# Side-chain replacements in a minibinder against a Stenotrophomonas toxin domain

A histidine, set in a helix beside glycine-rich strands and loops, is the most distinctive residue of the site examined here. The target is a polymorphic toxin type 50 domain-containing protein from Stenotrophomonas, possibly a single domain of it, and the binder is a helical minibinder of 82 residues. All structures and outcomes are computed, and none has been confirmed by experiment.

Target: MFNSDVDPSELLAGVHSGKCPVVGNGSRGNPIVEFGRPISVDGTTGQAVTRGQIHYSKNGAHIVPDARK

Starting design: SNDDLEPAEIFNVLRKELKGNPKKAEKIYEEFKKMSTEEQIELFKKLVKEIIGVDASKLEDEYLENMALLIYHVLKFIKENQ

Backbone model:
């Protein structure tokens, strides 16, 4: 879940504008982006999450917070 | 200097190059949006080779599909924010 101060559309604009770098890939090749700010909380560890995996379709995208470092 | 780019850096470099040449990016976007997924993957590989000099053909299909979709959305963003 995203933190309440996070707008997913703003995160995606950061990805596509080049403001936020791709720093890795998920096991299926989906990009992992570093947003440089807390966007969620890891439910297992309680640690702040600053990265997200991008799940693209032809017509859109959504972001899943990525707790791995 | 780009002989052995990690996959994440391929995304970053290609995105930067397309943003730096919006006229070329718009031309590519008009081609990309007409294409099937398979055709977009082939165009993506061509772009990586031509612009960066890296052979992306050895990457897995799921990886290439995600790279192509990311670039498609970057191209769309450039067009829509001109």
């Amino acid at each position: 879940m995203f933190n309440s101060d996070v707008d997913p559309s703003e995160l995606l604009a950061g990805v596509h504008s080049g403001k936020c770098p791709v720093v890795g890939n998920g096991s299926r090749g989906n990009p992992i982006v570093e947003f440089g700010r807390p966007i969620s909380v890891d439910g297992t560890t309680g640690q702040a999450v600053t990265r997200g995996q991008i799940h693209y379709s032809k017509n859109g995208a959504h972001i899943v917070p990525d707790a791995r470092k | 200097s780009n002989d052995d780019l990690e996959p994440a850096e391929i995304f970053n470099v290609l995105r930067k190059e397309l943003k730096g040449n919006p006229k070329k990016a718009e031309k590519i976007y008009e081609e990309f949006k007409k294409m099937s997924t398979e055709e977009q993957i082939e165009l993506f590989k061509k772009l990586v080779k031509e612009i960066i000099g890296v052979d992306a053909s050895k990457l897995e299909d799921e990886y290439l599909e995600n790279m192509a979709l990311l670039i498609y959305h970057v191209l769309k963003f450039i067009k829509e924010n001109q």

The binder initially presents two helices to the site. Helix 1 lies along target residues V15 to V23, while helix 4 runs from target R28 past P31 and Y56 to the histidine, H16. Replacements are always in the binder. Each variant is made from, and compared with, the best design so far, called the reference.

1. V74I with F77S is predicted to diminish binding greatly. I74 still touches target H16, but S77 reaches only H16, whereas the phenylalanine also covered target A13 and S17. Binder K19 loses its hydrogen bond to the target S17 backbone. Removing the broad ring from this helical patch is the likelier cause, although neither replacement is tested alone.

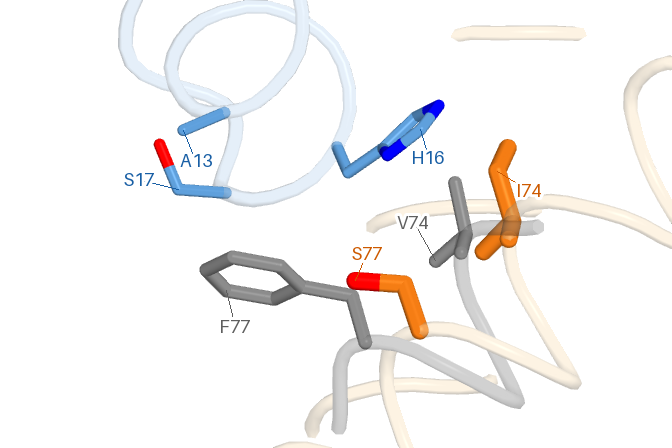
F77S and V74I beside target A13, H16 and S17, with old side chains in gray, new ones in orange and target residues in blue. In every panel, a dashed line is a polar contact in that particular model; the discussion ignores those that don't recur across predictions.

2. With K19P, L69K, H73I and F77E, predicted affinity falls sharply. The binder shifts: K69 moves from target Y56 to V22, I73 trades target H16, Y56 and G60 for P31, and E77 only grazes target N30. P19, which cannot donate a hydrogen bond, loses target S17. Helix 4 thus abandons H16, perhaps because both rings that lay against it are gone.

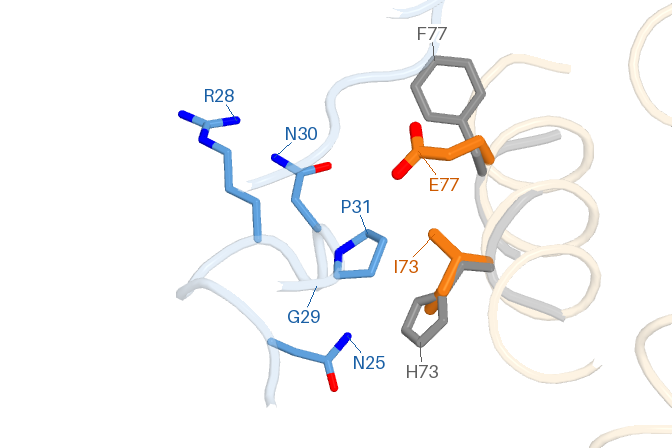
H73I and F77E with target R28 to P31, the old binder laid onto the new pose.

3. N66R with V74L comes out behind in the prediction. The asparagine bonded to the target R28 backbone and lay against G29 and P31; arginine keeps G29 but bonds to target N30 instead. L74 retains target H16, though binder H73 loses it. A long cationic side chain may fit poorly beside this arginine-bearing turn.

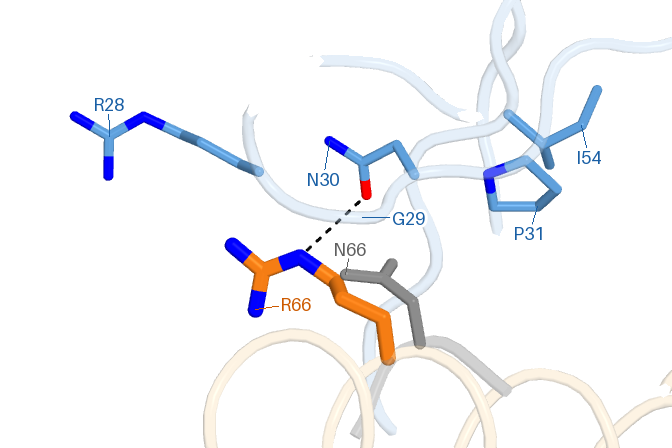
N66R with target R28, G29, N30 and P31.

4. The variant carrying A8I, R15E, N66A and L69Y is a much poorer predicted binder. The model cannot place it reliably, so its contacts are unknown. Glutamate cannot reproduce the hydrogen bonds that R15 donated to the target backbone at V15 and C20, nor alanine the bond from N66 to target R28. Either loss could contribute.

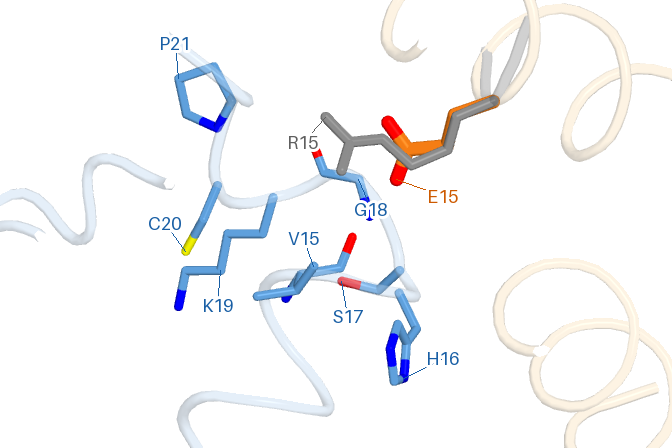
R15E with target V15 to P21, the variant laid onto the earlier design's pose.

5. Together, A8T, E62A, N66D and L69M are expected to reduce affinity severely. Again no dependable binding mode emerges. The original residues met target V22 and V23, the turn from R28 to P31, and Y56, so much of the interface changes at once and the cause cannot be assigned.

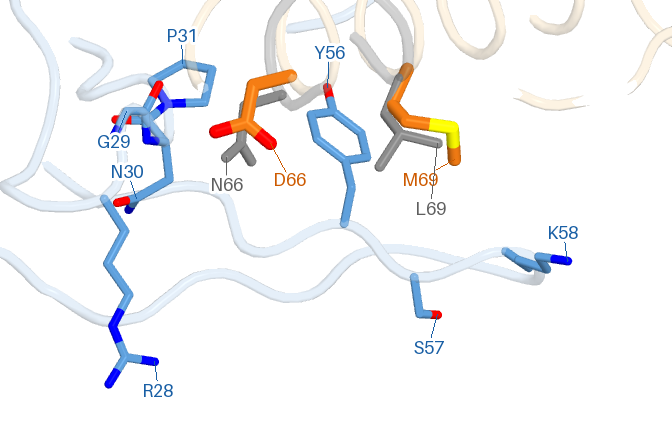
N66D and L69M with target R28 to P31 and Y56 to K58.

6. R15L with N66E leaves predicted affinity essentially unchanged, and the reference stays. L15 keeps the contact with target G18 but forfeits the backbone hydrogen bonds. E66 rests against target G29 and N30 without bonding to R28, while binder Y63 gains a bond to the target G26 backbone. The lost bonds therefore appear dispensable here, or are compensated.

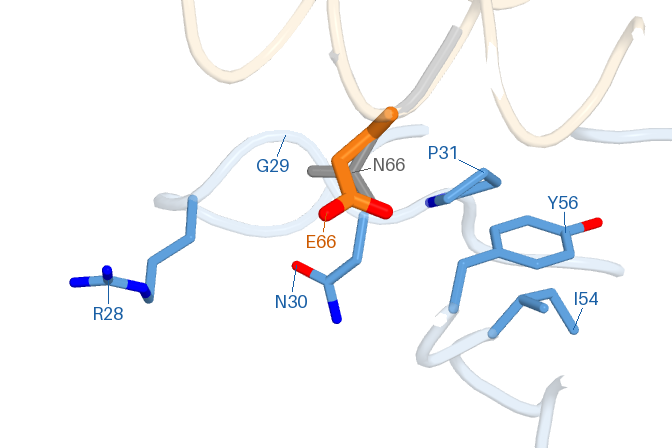
N66E with target R28 to P31 and Y56.

7. D4S with T37D is predicted to boost binding. Position 4 has no stable target contact before or after. In helix 3, however, D37 forms a salt bridge with target K58 where threonine made no lasting contact, and binder L69 now reaches that lysine too. The charge pair is a plausible, though unisolated, source of the gain. This variant becomes the reference.

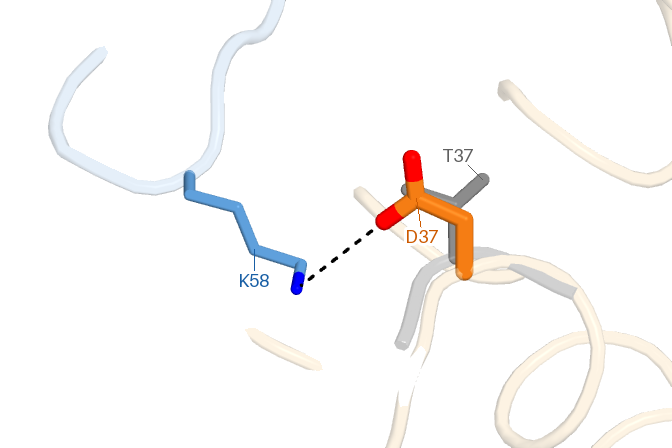
T37D with target K58.

8. For N12S, D37T, N66G and I71L, the prediction is a steep fall in affinity. S12 gives up target P21 and the backbone bond to V22, T37 loses the bridge to target K58, and G66 scarcely meets the turn that asparagine occupied. Position 71 stays outside the interface. Shortening side chains on both binding helices probably leaves too little contact.

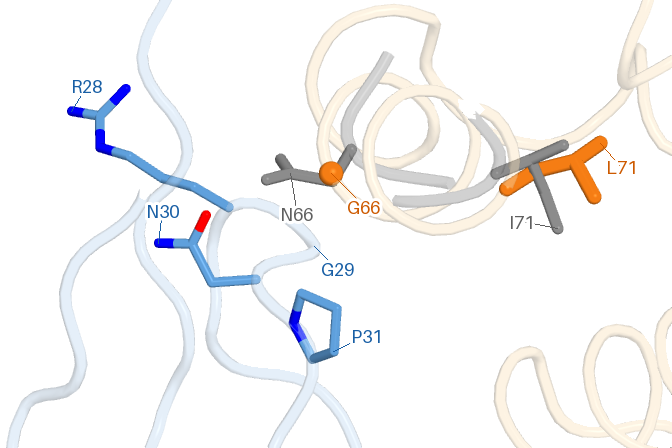
N66G and I71L with target R28 to P31.

9. The combination of P7L, R15Q, A56V and L69M comes out ahead in the prediction. Q15 bonds to the target backbone at V15 and H16, rather than V15 and C20, and M69 keeps target Y56 while releasing K58. L7 only brushes target N25, and binder V56 makes no lasting contact. Binder S4 and Y63 gain bonds to the target backbone at N25 and G26, possibly because removing proline relaxes the start of helix 1. All four replacements are carried forward.

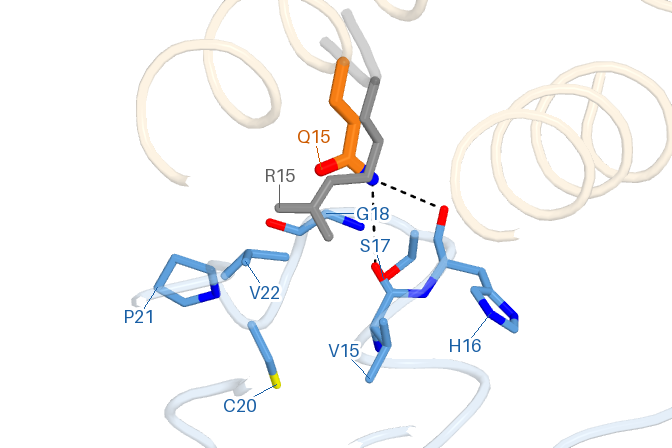
R15Q with target V15 to G18 and C20 to V22.

10. N12M, Y63H, M67S and V74L yield a far poorer predicted binder. M12 touches target P21 and V22, but its side chain cannot supply asparagine's hydrogen bond. H63 exchanges target N25 and G26 for S27 and R28, S67 loses target P31, and L74 stays against target H16. The histidine's new backbone bonds apparently do not offset these losses.

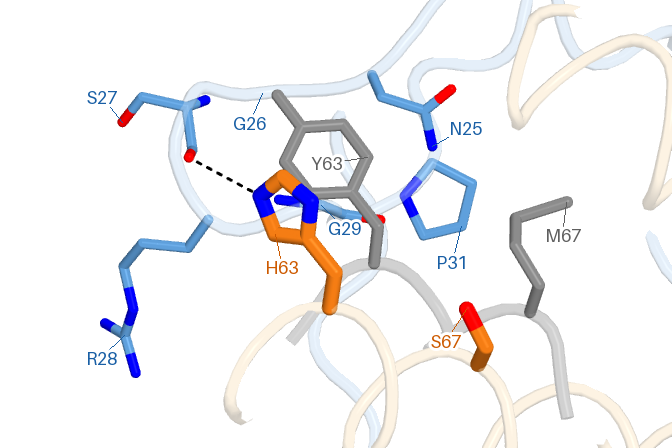
Y63H and M67S with target N25 to G29 and P31.

11. Predicted affinity falls markedly with F11Y, N12Y, Y63Q and N66V. Y11 keeps target V22, but Y12 loses the bond to its backbone. Q63 makes only glancing contact with target N25 and G29, and V66 retains target P31 without bonding to R28. Both amides and the ring that met exposed target backbone are removed together, which may explain the size of the effect.

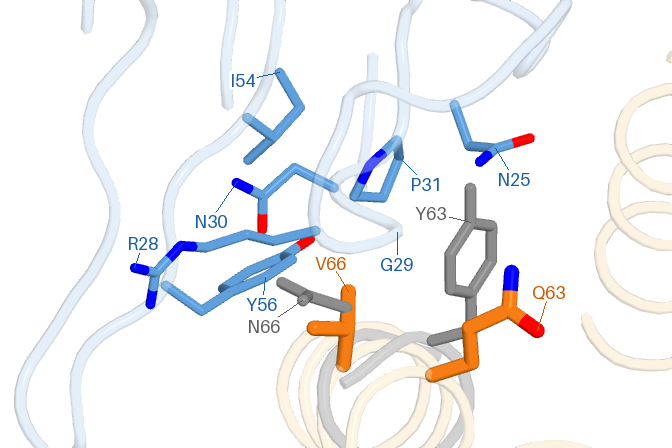
N66V and Y63Q with target N25, R28 to P31 and Y56.

12. S4L, Q15F, N66V and M69F are expected to reduce affinity substantially. The predicted placement is too uncertain to yield contacts. Serine, glutamine and asparagine bonded to the target backbone at N25, V15, H16 and R28, and their hydrophobic substitutes could cover these polar groups without satisfying them.

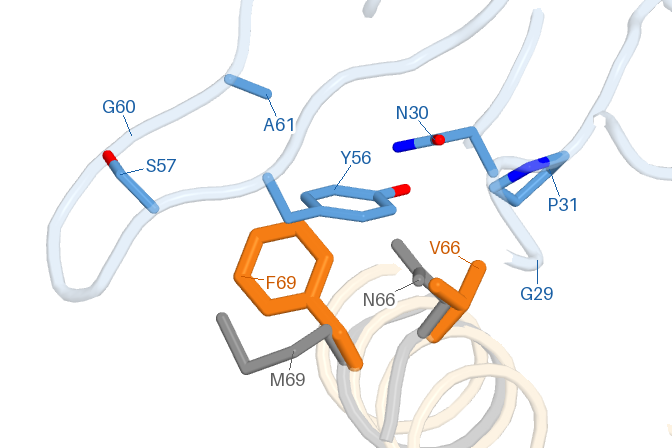
N66V and M69F with target G29 to P31 and Y56, the variant laid onto the earlier design's pose.

13. A variant with D37N, E62A, N66D and L70H comes out behind in the prediction. A62 loses the salt bridge that glutamate makes with target R28 in the reference, and D66 meets target N30 instead of bonding to the R28 backbone. H70 preserves target P31 and Y56 and adds a hydrogen bond to the latter. Position 37 has no stable contact in either design. A looser hold on R28 is one reasonable explanation.

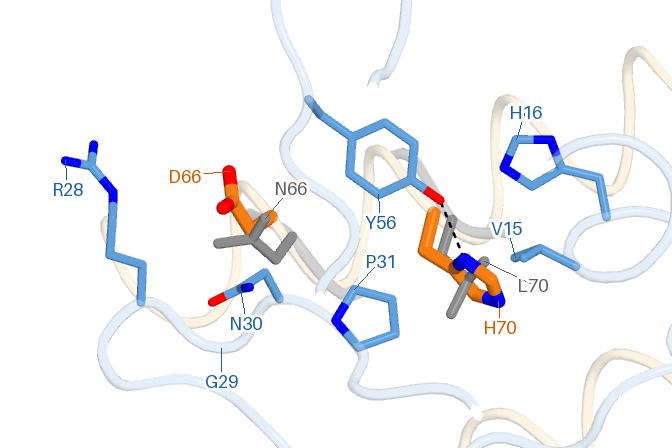
L70H and N66D with target R28 to P31 and Y56.

14. A8K, K19R, E62D and L70A are predicted to diminish binding. R19 keeps the bond to the target S17 backbone, and D62 keeps the bridge to target R28. K8, however, leaves target V22 and V23 for G24, and A70 touches target Y56 but no longer P31. With those polar links conserved, the loss of close hydrophobic fit is a likely contributor.

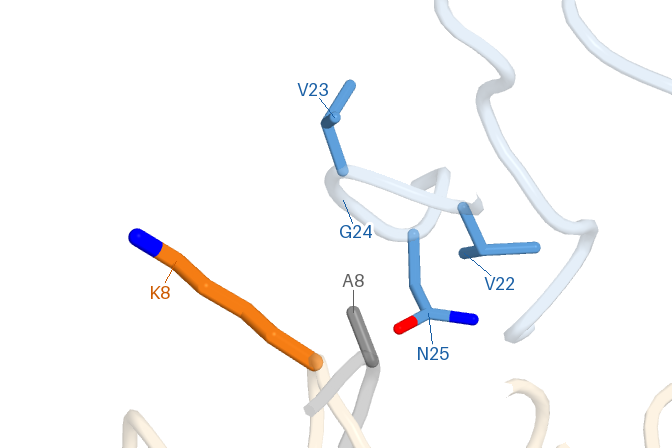
A8K with target V22 to N25.

15. With S4D, Y63Q, N66D and L70S, the design is a much poorer predicted binder. No reliable complex is obtained. All four original residues engaged the target between N25 and P31, and L70 also met target Y56, so this region may lose hydrogen bonds and nonpolar cover simultaneously.

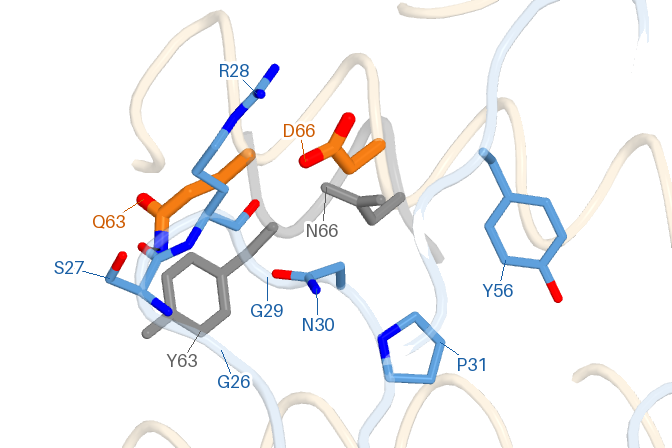
N66D and Y63Q with target G26 to P31 and Y56.

16. L7Y with D37N is expected to reduce affinity. Tyrosine, like leucine, only skims target N25, and neither residue at position 37 holds a stable contact. The contacts do not account for this result, although losing a negative charge in the vicinity of target K58 might matter.

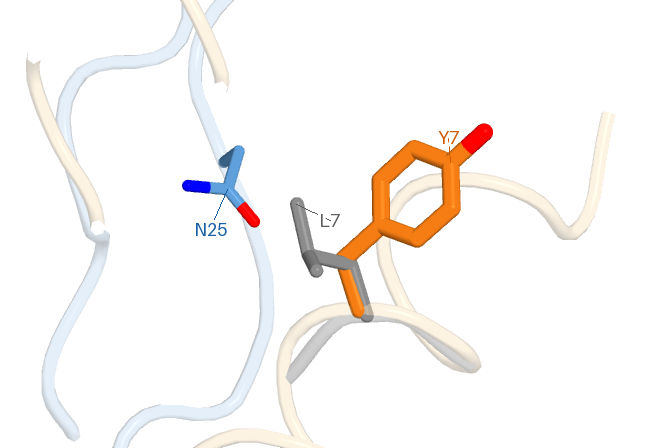
L7Y with target N25.

17. Q15Y, Y63L, M69L and L70F fall far behind in the prediction. Y15 moves the backbone bonds from target V15 and H16 to S17 and G18, and L63 loses target N25 and G26. L69 extends to target S57 and K58, and F70 to target V15 and V22. Meanwhile, binder N66 loses target P31 and binder V74 loses target H16, suggesting that the added bulk displaces neighbouring contacts.

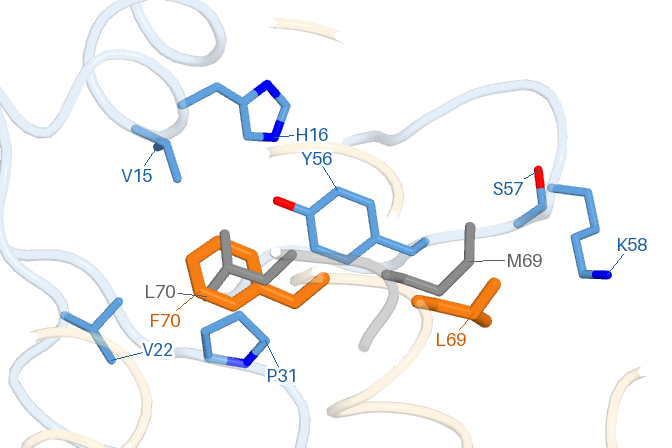
L70F and M69L with target V15, H16, V22, P31 and Y56 to K58.

18. Predicted affinity falls with S4D and Y63Q. D4 loses the bond to the target N25 backbone. Q63 leaves target N25 and G26 for R28, pairing with it backbone to backbone, while binder N66 loses target P31. The fall is smaller than in variant 15, which implies that the additional N66D and L70S there carry a joint cost.

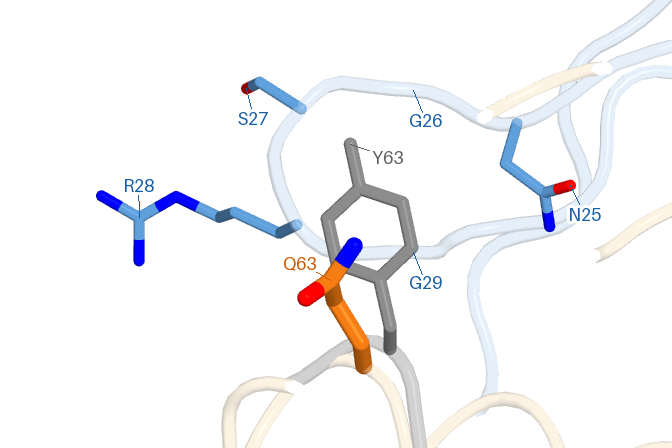
Y63Q with target N25 to G29.

19. K19N, M35L, L59F and I71L are expected to enhance affinity. N19 bonds to the target S17 backbone as lysine did, and the other replaced positions have no lasting target contact. Binder F11 loses target V22, and binder Y63 loses its bond to target G26. The contacts leave the gain unexplained, though better packing within the binder is possible. This variant becomes the reference.

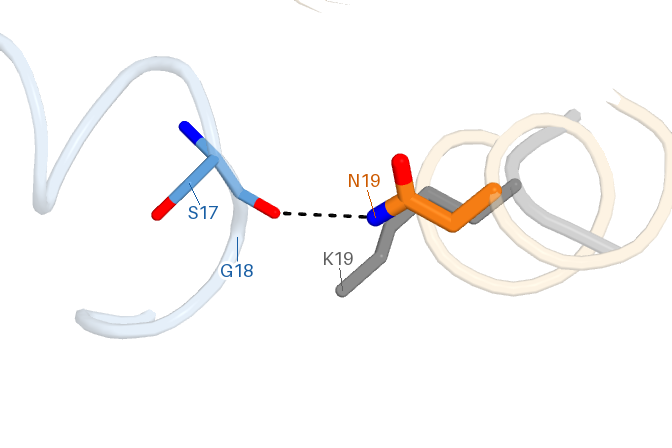
K19N with target S17 and G18.

Variant 19 is the best design overall, with a confidently modelled interface and much stronger predicted binding than the start. It carries D4S, P7L, R15Q, K19N, M35L, T37D, A56V, L59F, L69M and I71L.

Final design: SNDSLELAEIFNVLQKELNGNPKKAEKIYEEFKKLSDEEQIELFKKLVKEIIGVDVSKFEDEYLENMAMLLYHVLKFIKENQ

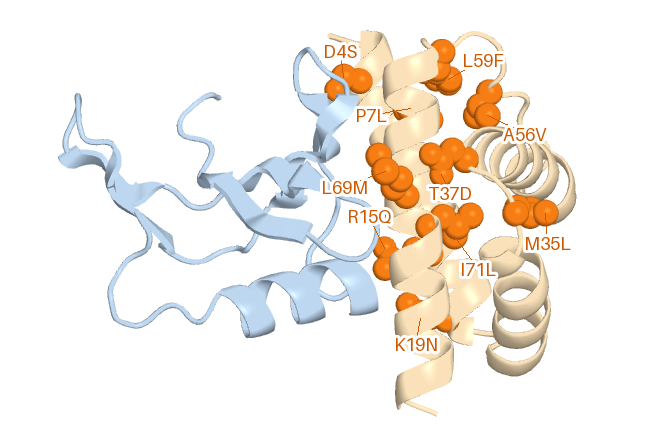
The final complex, with the target in pale blue, the binder in pale orange and side chains that differ from the start as orange spheres.

Because every variant combines replacements, the preferences at individual positions remain inferences. Along helix 1, the predictions favor neutral polar side chains that bond to exposed target backbone: binder S4 to N25, N12 to V22, Q15 to V15 and H16, and N19 to S17. They also favor a small residue at position 8, against target V22 and V23.

Along helix 4, they favor an acid at 62 beside target R28, tyrosine at 63 over target N25 and G29, and asparagine at 66 in the turn, although glutamate is tolerated there alongside R15L. Binder M69 and L70 supply medium-sized hydrophobic cover for target Y56 and P31, while H73, V74 and F77 surround target H16. An aspartate at 37 also appears helpful, although its salt bridge to target K58 does not persist.

The predictions disfavor combinations that remove the rings at 63 or 77, strip several backbone hydrogen bonds at once, shrink position 70, or crowd positions 8, 15, 69 and 70 with bulkier side chains.